# Side-chain swaps in a minibinder for a Leptospira leucine-rich repeat protein

The target is a leucine-rich repeat domain-containing protein from Leptospira noguchii.

Target sequence: MQNLKGIENFISFKKFSARNCMLKSIDKGIGKLTQCEILDLSNNEIEALPEEMIYMKSLKELRIQKNKITYFPEFLQDMTSLELIEVGENPIPNENKEKLVQNMKQKNSKLQINFKKQKSTFNN

Starting binder: MSKEPRYLSISPISDDGRYIDYEVRLDDQLAYIRKDRGGKVRVRPSRPIRPSQERAWRRIVRFIAEQ

In silico complex, binder last:
Amino acid sequence: MQNLKGIENFISFKKFSARNCMLKSIDKGIGKLTQCEILDLSNNEIEALPEEMIYMKSLKELRIQKNKITYFPEFLQDMTSLELIEVGENPIPNENKEKLVQNMKQKNSKLQINFKKQKSTFNN
Amino acid sequence: MSKEPRYLSISPISDDGRYIDYEVRLDDQLAYIRKDRGGKVRVRPSRPIRPSQERAWRRIVRFIAEQ
Repeated sequence: MQNLKGIENFISFKKFSARNCMLKSIDKGIGKLTQCEILDLSNNEIEALPEEMIYMKSLKELRIQKNKITYFPEFLQDMTSLELIEVGENPIPNENKEKLVQNMKQKNSKLQINFKKQKSTFNN
Repeated sequence: MSKEPRYLSISPISDDGRYIDYEVRLDDQLAYIRKDRGGKVRVRPSRPIRPSQERAWRRIVRFIAEQ
């Protein structure tokens, strides 16, 4: 698989997972999944998150650990439905992480962002 | 309203250059999908696909074929 072209045909799904699919990018059609609550694209080769993800107004859980993401985008701070982001094992500079985490916690105090390697644990 | 599927999982389980095999889960239904180099797909569901899920499975199969 390469980029999930045609993903917009699955607008009814609340949970979508394509782990270990050798994805290099995410098609902009992902933004049409406005009912999606859980997105798991972990263990791929994704380099960037498309801005169209801001339209995923129901998204609670974003799992993108073990990818090739080099920049944690600022649009994530406007996705206030998010409760958990798993983003460990990506080449994201520490400066980028620190600034964005601070801003997102200000807008969404219940959000958990996990940069840790492999193990994912929800806080109680 | 009719119950719509809520969960889709796609995971590759083998790739030998001639075929790519996927393990695909649609809610509680598991199927194995083999794709050849020409994009032709063969579906092997773990149990008979319910009539209510046939349209969703056709869309999933087409999606995988086009990747």

All structures and binding outcomes here are computed predictions, not measurements.

## 1. What does P5E+L8E do?

P5E+L8E comes out far behind the parent sequence (the best design so far) in the prediction. Binder P5 touches target F13, while L8, on the binder's first strand, rests against target F13 and F16. With the glutamates, the model cannot place the binder reliably. Charge probably suits this aromatic patch poorly.

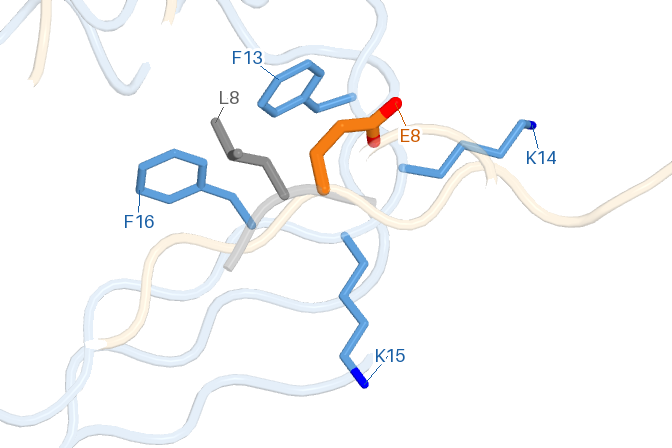
L8E near target F13 and F16, with the old side chain gray, the new one orange and target residues blue. These views use one predicted model apiece and draw its polar contacts as dashes; the discussion ignores those that don't recur across predictions.

## 2. How does Q67D fare?

Q67D is predicted to bind more weakly. The binder's last residue, Q67, touches target M1 and L4 and hydrogen-bonds to the backbone of L4 and K5. Aspartate keeps only the M1 contact, perhaps because its side chain cannot donate hydrogen bonds.

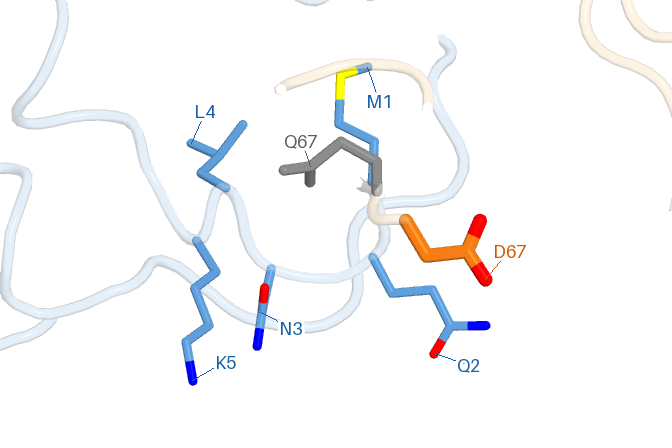
Q67D beside target M1, L4 and K5.

## 3. What happens with R6T+Q67N?

R6T+Q67N leaves predicted binding about the same. Threonine removes a positive charge near target K14 and retains the binder loop's backbone bonds to K14 and K15. Asparagine, an amide like glutamine, preserves the bonds to target L4 and K5. The parent sequence stays.

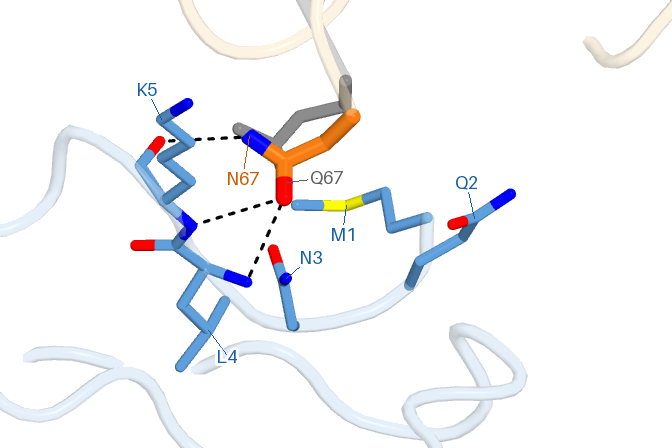
Q67N beside target Q2, L4 and K5.

## 4. What comes of L8H+Q67I?

L8H+Q67I is expected to be a much weaker binder, and no dependable bound arrangement emerges. Histidine brings polarity to leucine's place against target F13 and F16, while isoleucine removes the terminal amide. Either could be responsible.

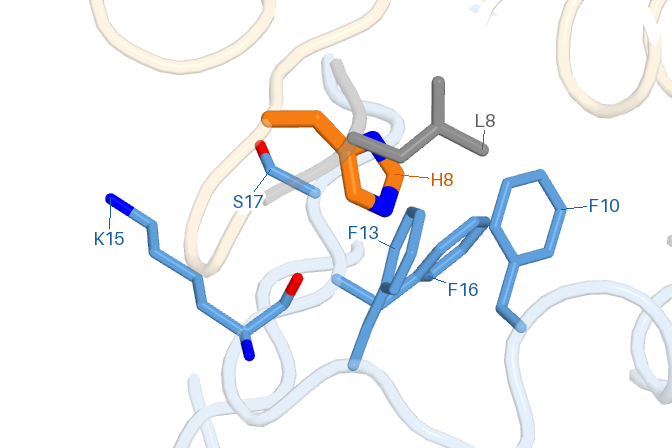
L8H near target F10, F13 and F16.

## 5. What about Q67V?

Q67V is predicted to destabilize the complex greatly. Valine touches only target M1, its nonpolar side chain unable to replace glutamine's hydrogen bonds. The damage seems to spread, as binder Y22 loses target M1 and binder F63 loses target I7.

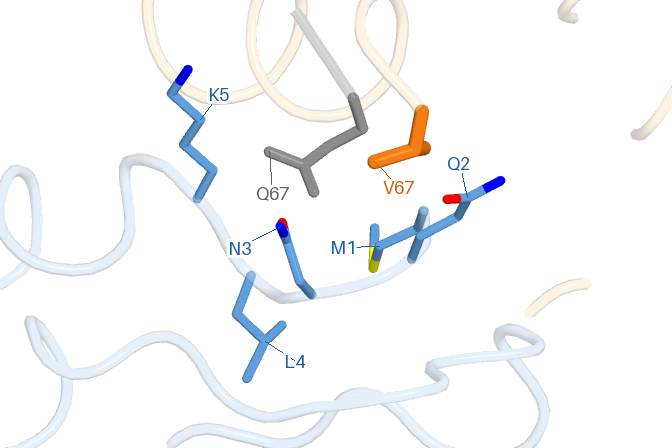
Q67V beside target M1, L4 and K5.

## 6. What does Q67N do alone?

Q67N comes out level in the prediction and is not kept. Asparagine holds glutamine's contacts and adds a backbone bond with target Q2. Compared with aspartate and valine, this suggests that the amide matters more than its exact reach.

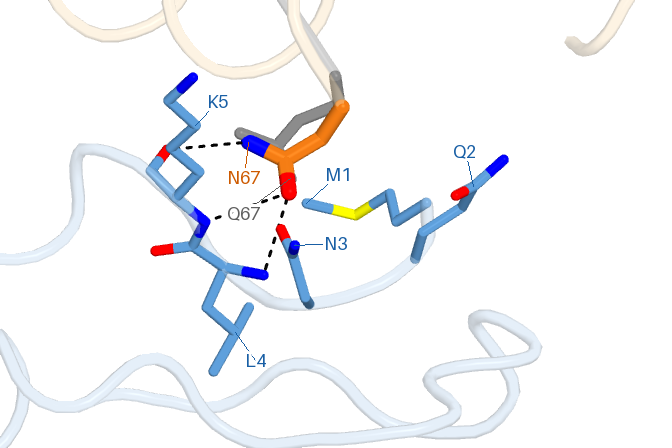
Q67N near target Q2, L4 and K5.

## 7. How does E4A+F63M compare?

With E4A+F63M, predicted binding hardly moves. Alanine only grazes target S12, which the loop's glutamate touched. In the binder's helix, F63 lies against target M1, L4, G6, I7 and F10. Methionine retains L4, I7 and F10, so a flexible hydrophobic chain appears adequate.

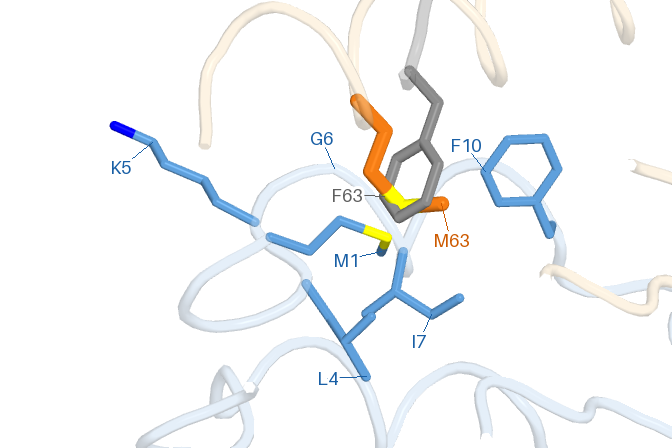
F63M among target L4, I7 and F10.

## 8. What follows from S9F+F63H?

S9F+F63H falls far behind in the prediction, with the binder's position left uncertain. S9, on the first strand, only brushed target S17. Phenylalanine may crowd that spot, or histidine may be too polar for the target's hydrophobic patch around L4 and F10.

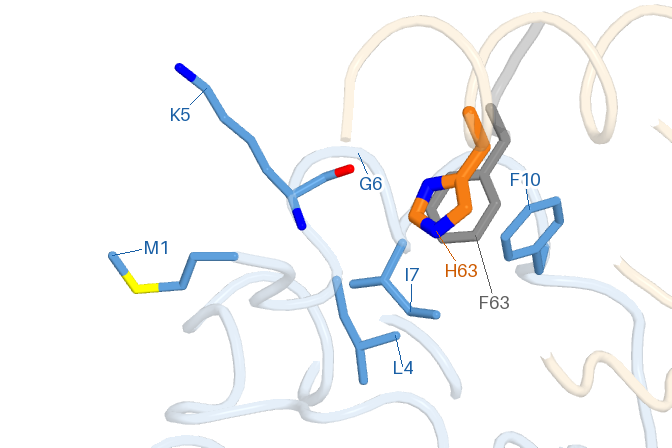
F63H near target L4, I7 and F10.

## 9. Does E4Y+Y7W change anything?

E4Y+Y7W is predicted to bind about as tightly as the parent sequence. Tyrosine gives up target S12 for a faint touch on K14. Tryptophan lies against target K15 as Y7 did, so the larger ring finds no new partner.

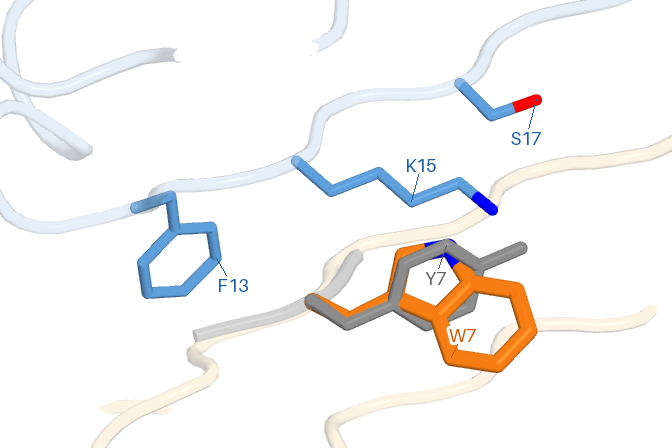
Y7W beside target K15.

## 10. Where does R6F+S9T land?

R6F+S9T ties in the prediction. Phenylalanine shifts from target K14 to S12 and F13 with the backbone bonds intact, and threonine makes fuller contact with target S17. As in step 3, removing the positive charge near K14 brings no evident gain.

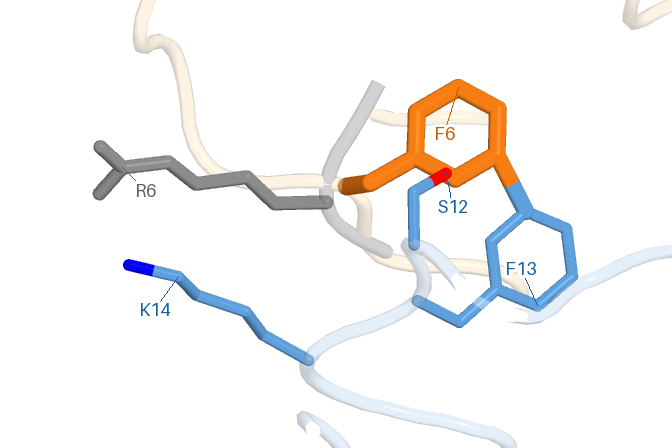
R6F beside target S12, F13 and K14.

## 11. What is the effect of F63L?

F63L leaves the complex's predicted stability essentially unchanged and is set aside. Leucine keeps target L4, G6 and F10 but loses M1 and I7, while binder R59 gains contact with F10. The aromatic ring again seems dispensable.

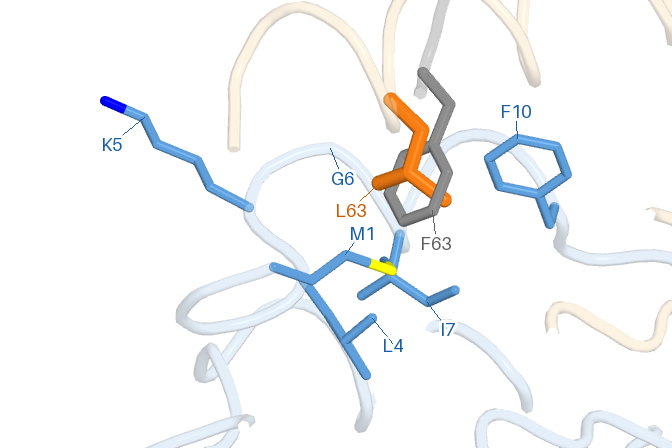
F63L among target L4, G6 and F10.

## 12. How does I10N+P12N turn out?

I10N+P12N is predicted to bind far more weakly. On the first strand, N10 leaves target M1 for A18 and R19, and N12 loses proline's hold on target N20 and C21. Binder Y22, F63 and Q67 also lose M1. A new hydrogen bond to target R19 apparently cannot repay the lost nonpolar contact.

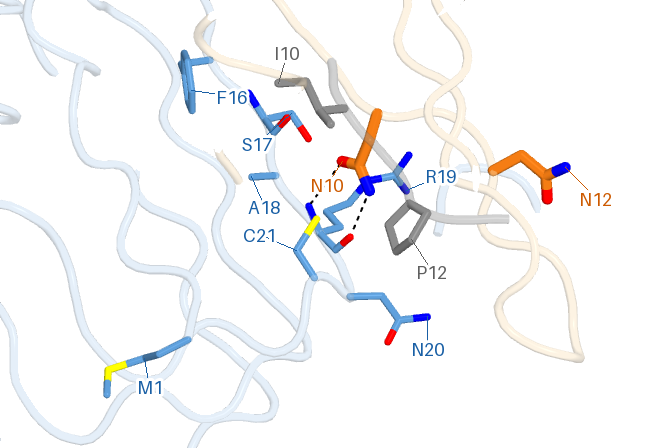
I10N+P12N near target M1, R19, N20 and C21.

## 13. What does P12K do?

P12K is predicted to stabilize the complex and becomes the parent sequence. Proline touched target N20 and C21, whereas lysine lies along N20 and M22 and hydrogen-bonds to N20 through its backbone. Binder I10 gains a backbone bond with target R19, and Y22 bonds to the backbone of target M1.

Replacing proline frees a backbone NH, which may extend the strand pairing. Asparagine made no lasting contact here, albeit alongside I10N, so lysine's long chain may matter too.

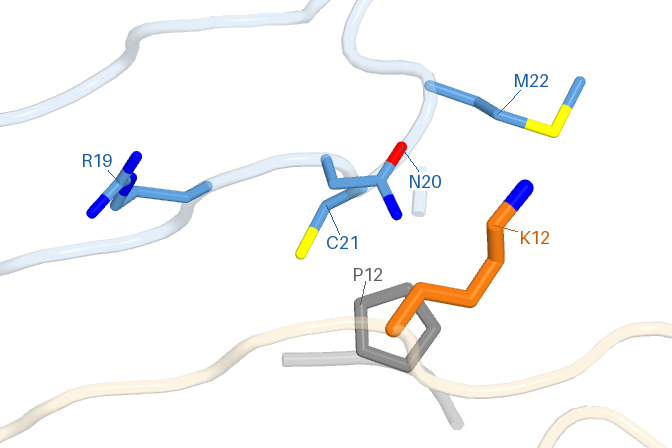
P12K beside target N20, C21 and M22.

## 14. How does Y22L+Q67W fare?

Y22L+Q67W is expected to be a weaker binder. On the binder's second strand, Y22 touched target M1 and C21 and bonded to M1, but leucine makes no lasting contact. Tryptophan reaches target M1, L4 and C21 without glutamine's hydrogen bonds. Either loss could account for the decline.

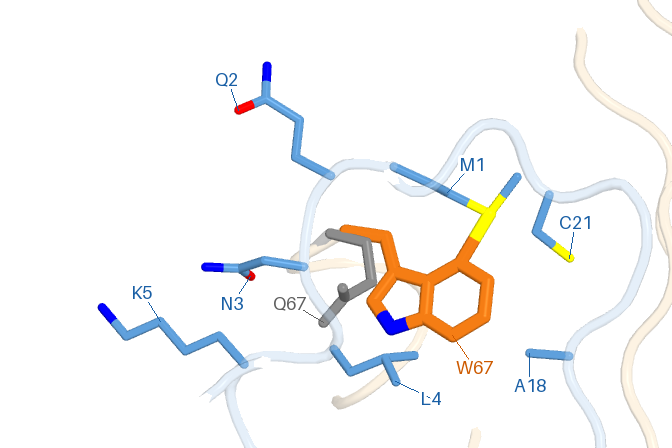
Q67W near target M1, L4 and C21.

## 15. What happens with R59A+F63L?

R59A+F63L comes out ahead in the prediction and is carried forward with K12. In the helix, alanine settles against target N9 and F10, which arginine only skimmed. Leucine contacts target L4, F10 and now F16, giving up M1, K5, G6 and I7.

Smaller side chains may let the helix sit closer, although binder Y22 loses its bond to target M1 and Q67 slips off target L4. F63L was neutral on an earlier parent sequence and R59A is untested alone, so neither can claim the gain.

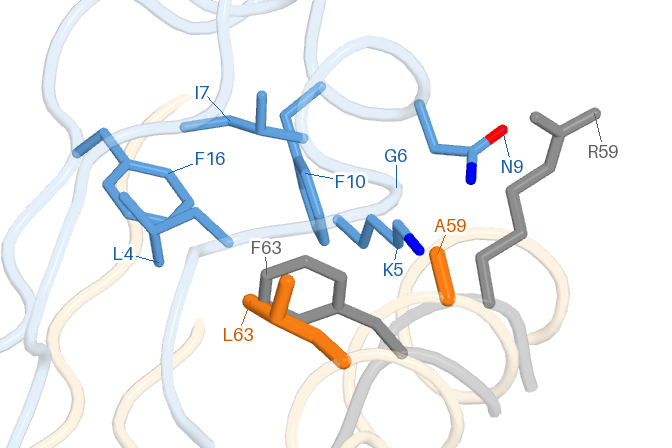
R59A+F63L near target N9, F10 and F16.

## 16. What comes of S11R+I60T?

S11R+I60T makes no appreciable difference to predicted binding. Like the strand's serine, arginine only grazes target R19 and C21. Threonine loosens the helix's contact with target F10, while binder K12 gains a backbone bond with target R19. Small effects may be cancelling.

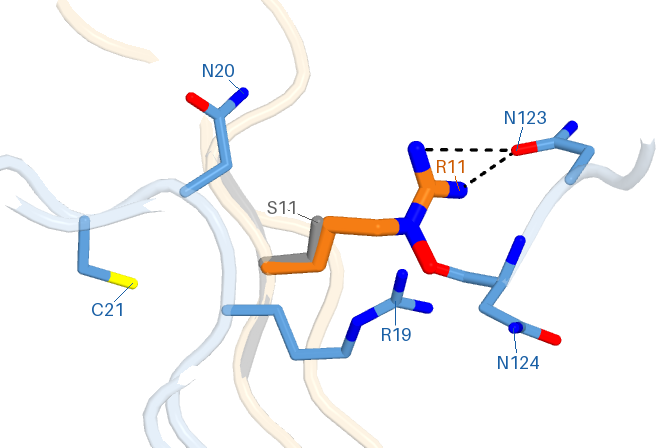
S11R near target R19, N20 and C21.

## 17. Does Y7E make a difference?

Y7E is expected to be an equally strong binder. Glutamate rests against target K15 as tyrosine did, and no salt bridge appears despite the opposite charges. The position seems tolerant.

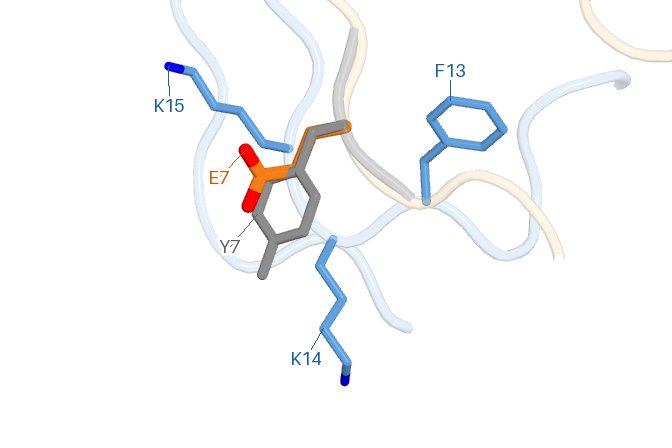
Y7E beside target K15.

## 18. How does S11R+Q67N compare?

S11R+Q67N draws level in the prediction, so the parent sequence stands. Asparagine restores contact with target M1 and L4 and bonds to the backbone from Q2 to K5, where glutamine only brushed Q2. Arginine sits near the like-charged target R19, possibly offsetting any benefit.

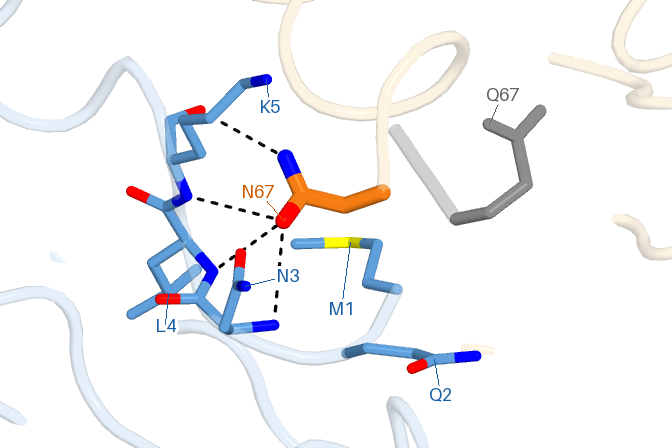
Q67N along target M1 to K5.

## Which design comes out best?

The best design carries P12K+R59A+F63L and is predicted to bind more tightly than the starting binder, with a confidently modelled interface.

Final binder: MSKEPRYLSISKISDDGRYIDYEVRLDDQLAYIRKDRGGKVRVRPSRPIRPSQERAWRAIVRLIAEQ

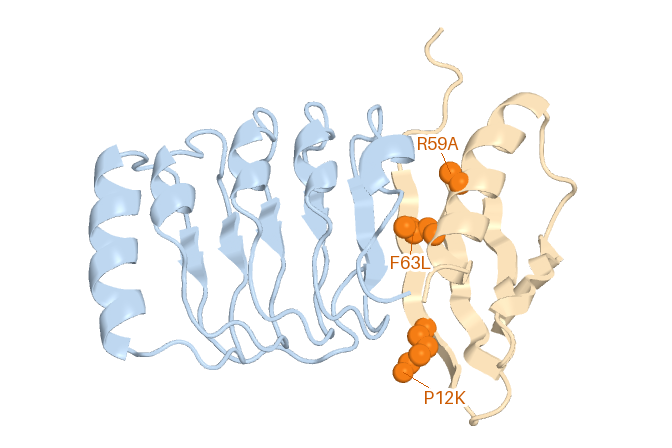
The final complex, with the target pale blue, the binder pale orange and the changed side chains as orange spheres.

## What does this target want from a binder?

The predictions favor a strand whose backbone, at binder positions 6, 8, 10 and 12, pairs along target K14 to N20. They favor hydrophobic L8 against target F10, F13 and F16, hydrophobic I10 against target M1, A18 and C21, and lysine over proline at 12. On the helix, they favor small A59 together with L63 beside target F10, with methionine and phenylalanine also workable at 63 in earlier designs.

Binder positions 4, 6, 7 and 11 appear tolerant, and Y22 seems worth retaining. Position 67 does best with glutamine or asparagine, though it contributes little contact in the final model. The predictions argue against aspartate or valine there. They also discourage polar or charged side chains at 8, 10 and 63, although those were tried only alongside other swaps.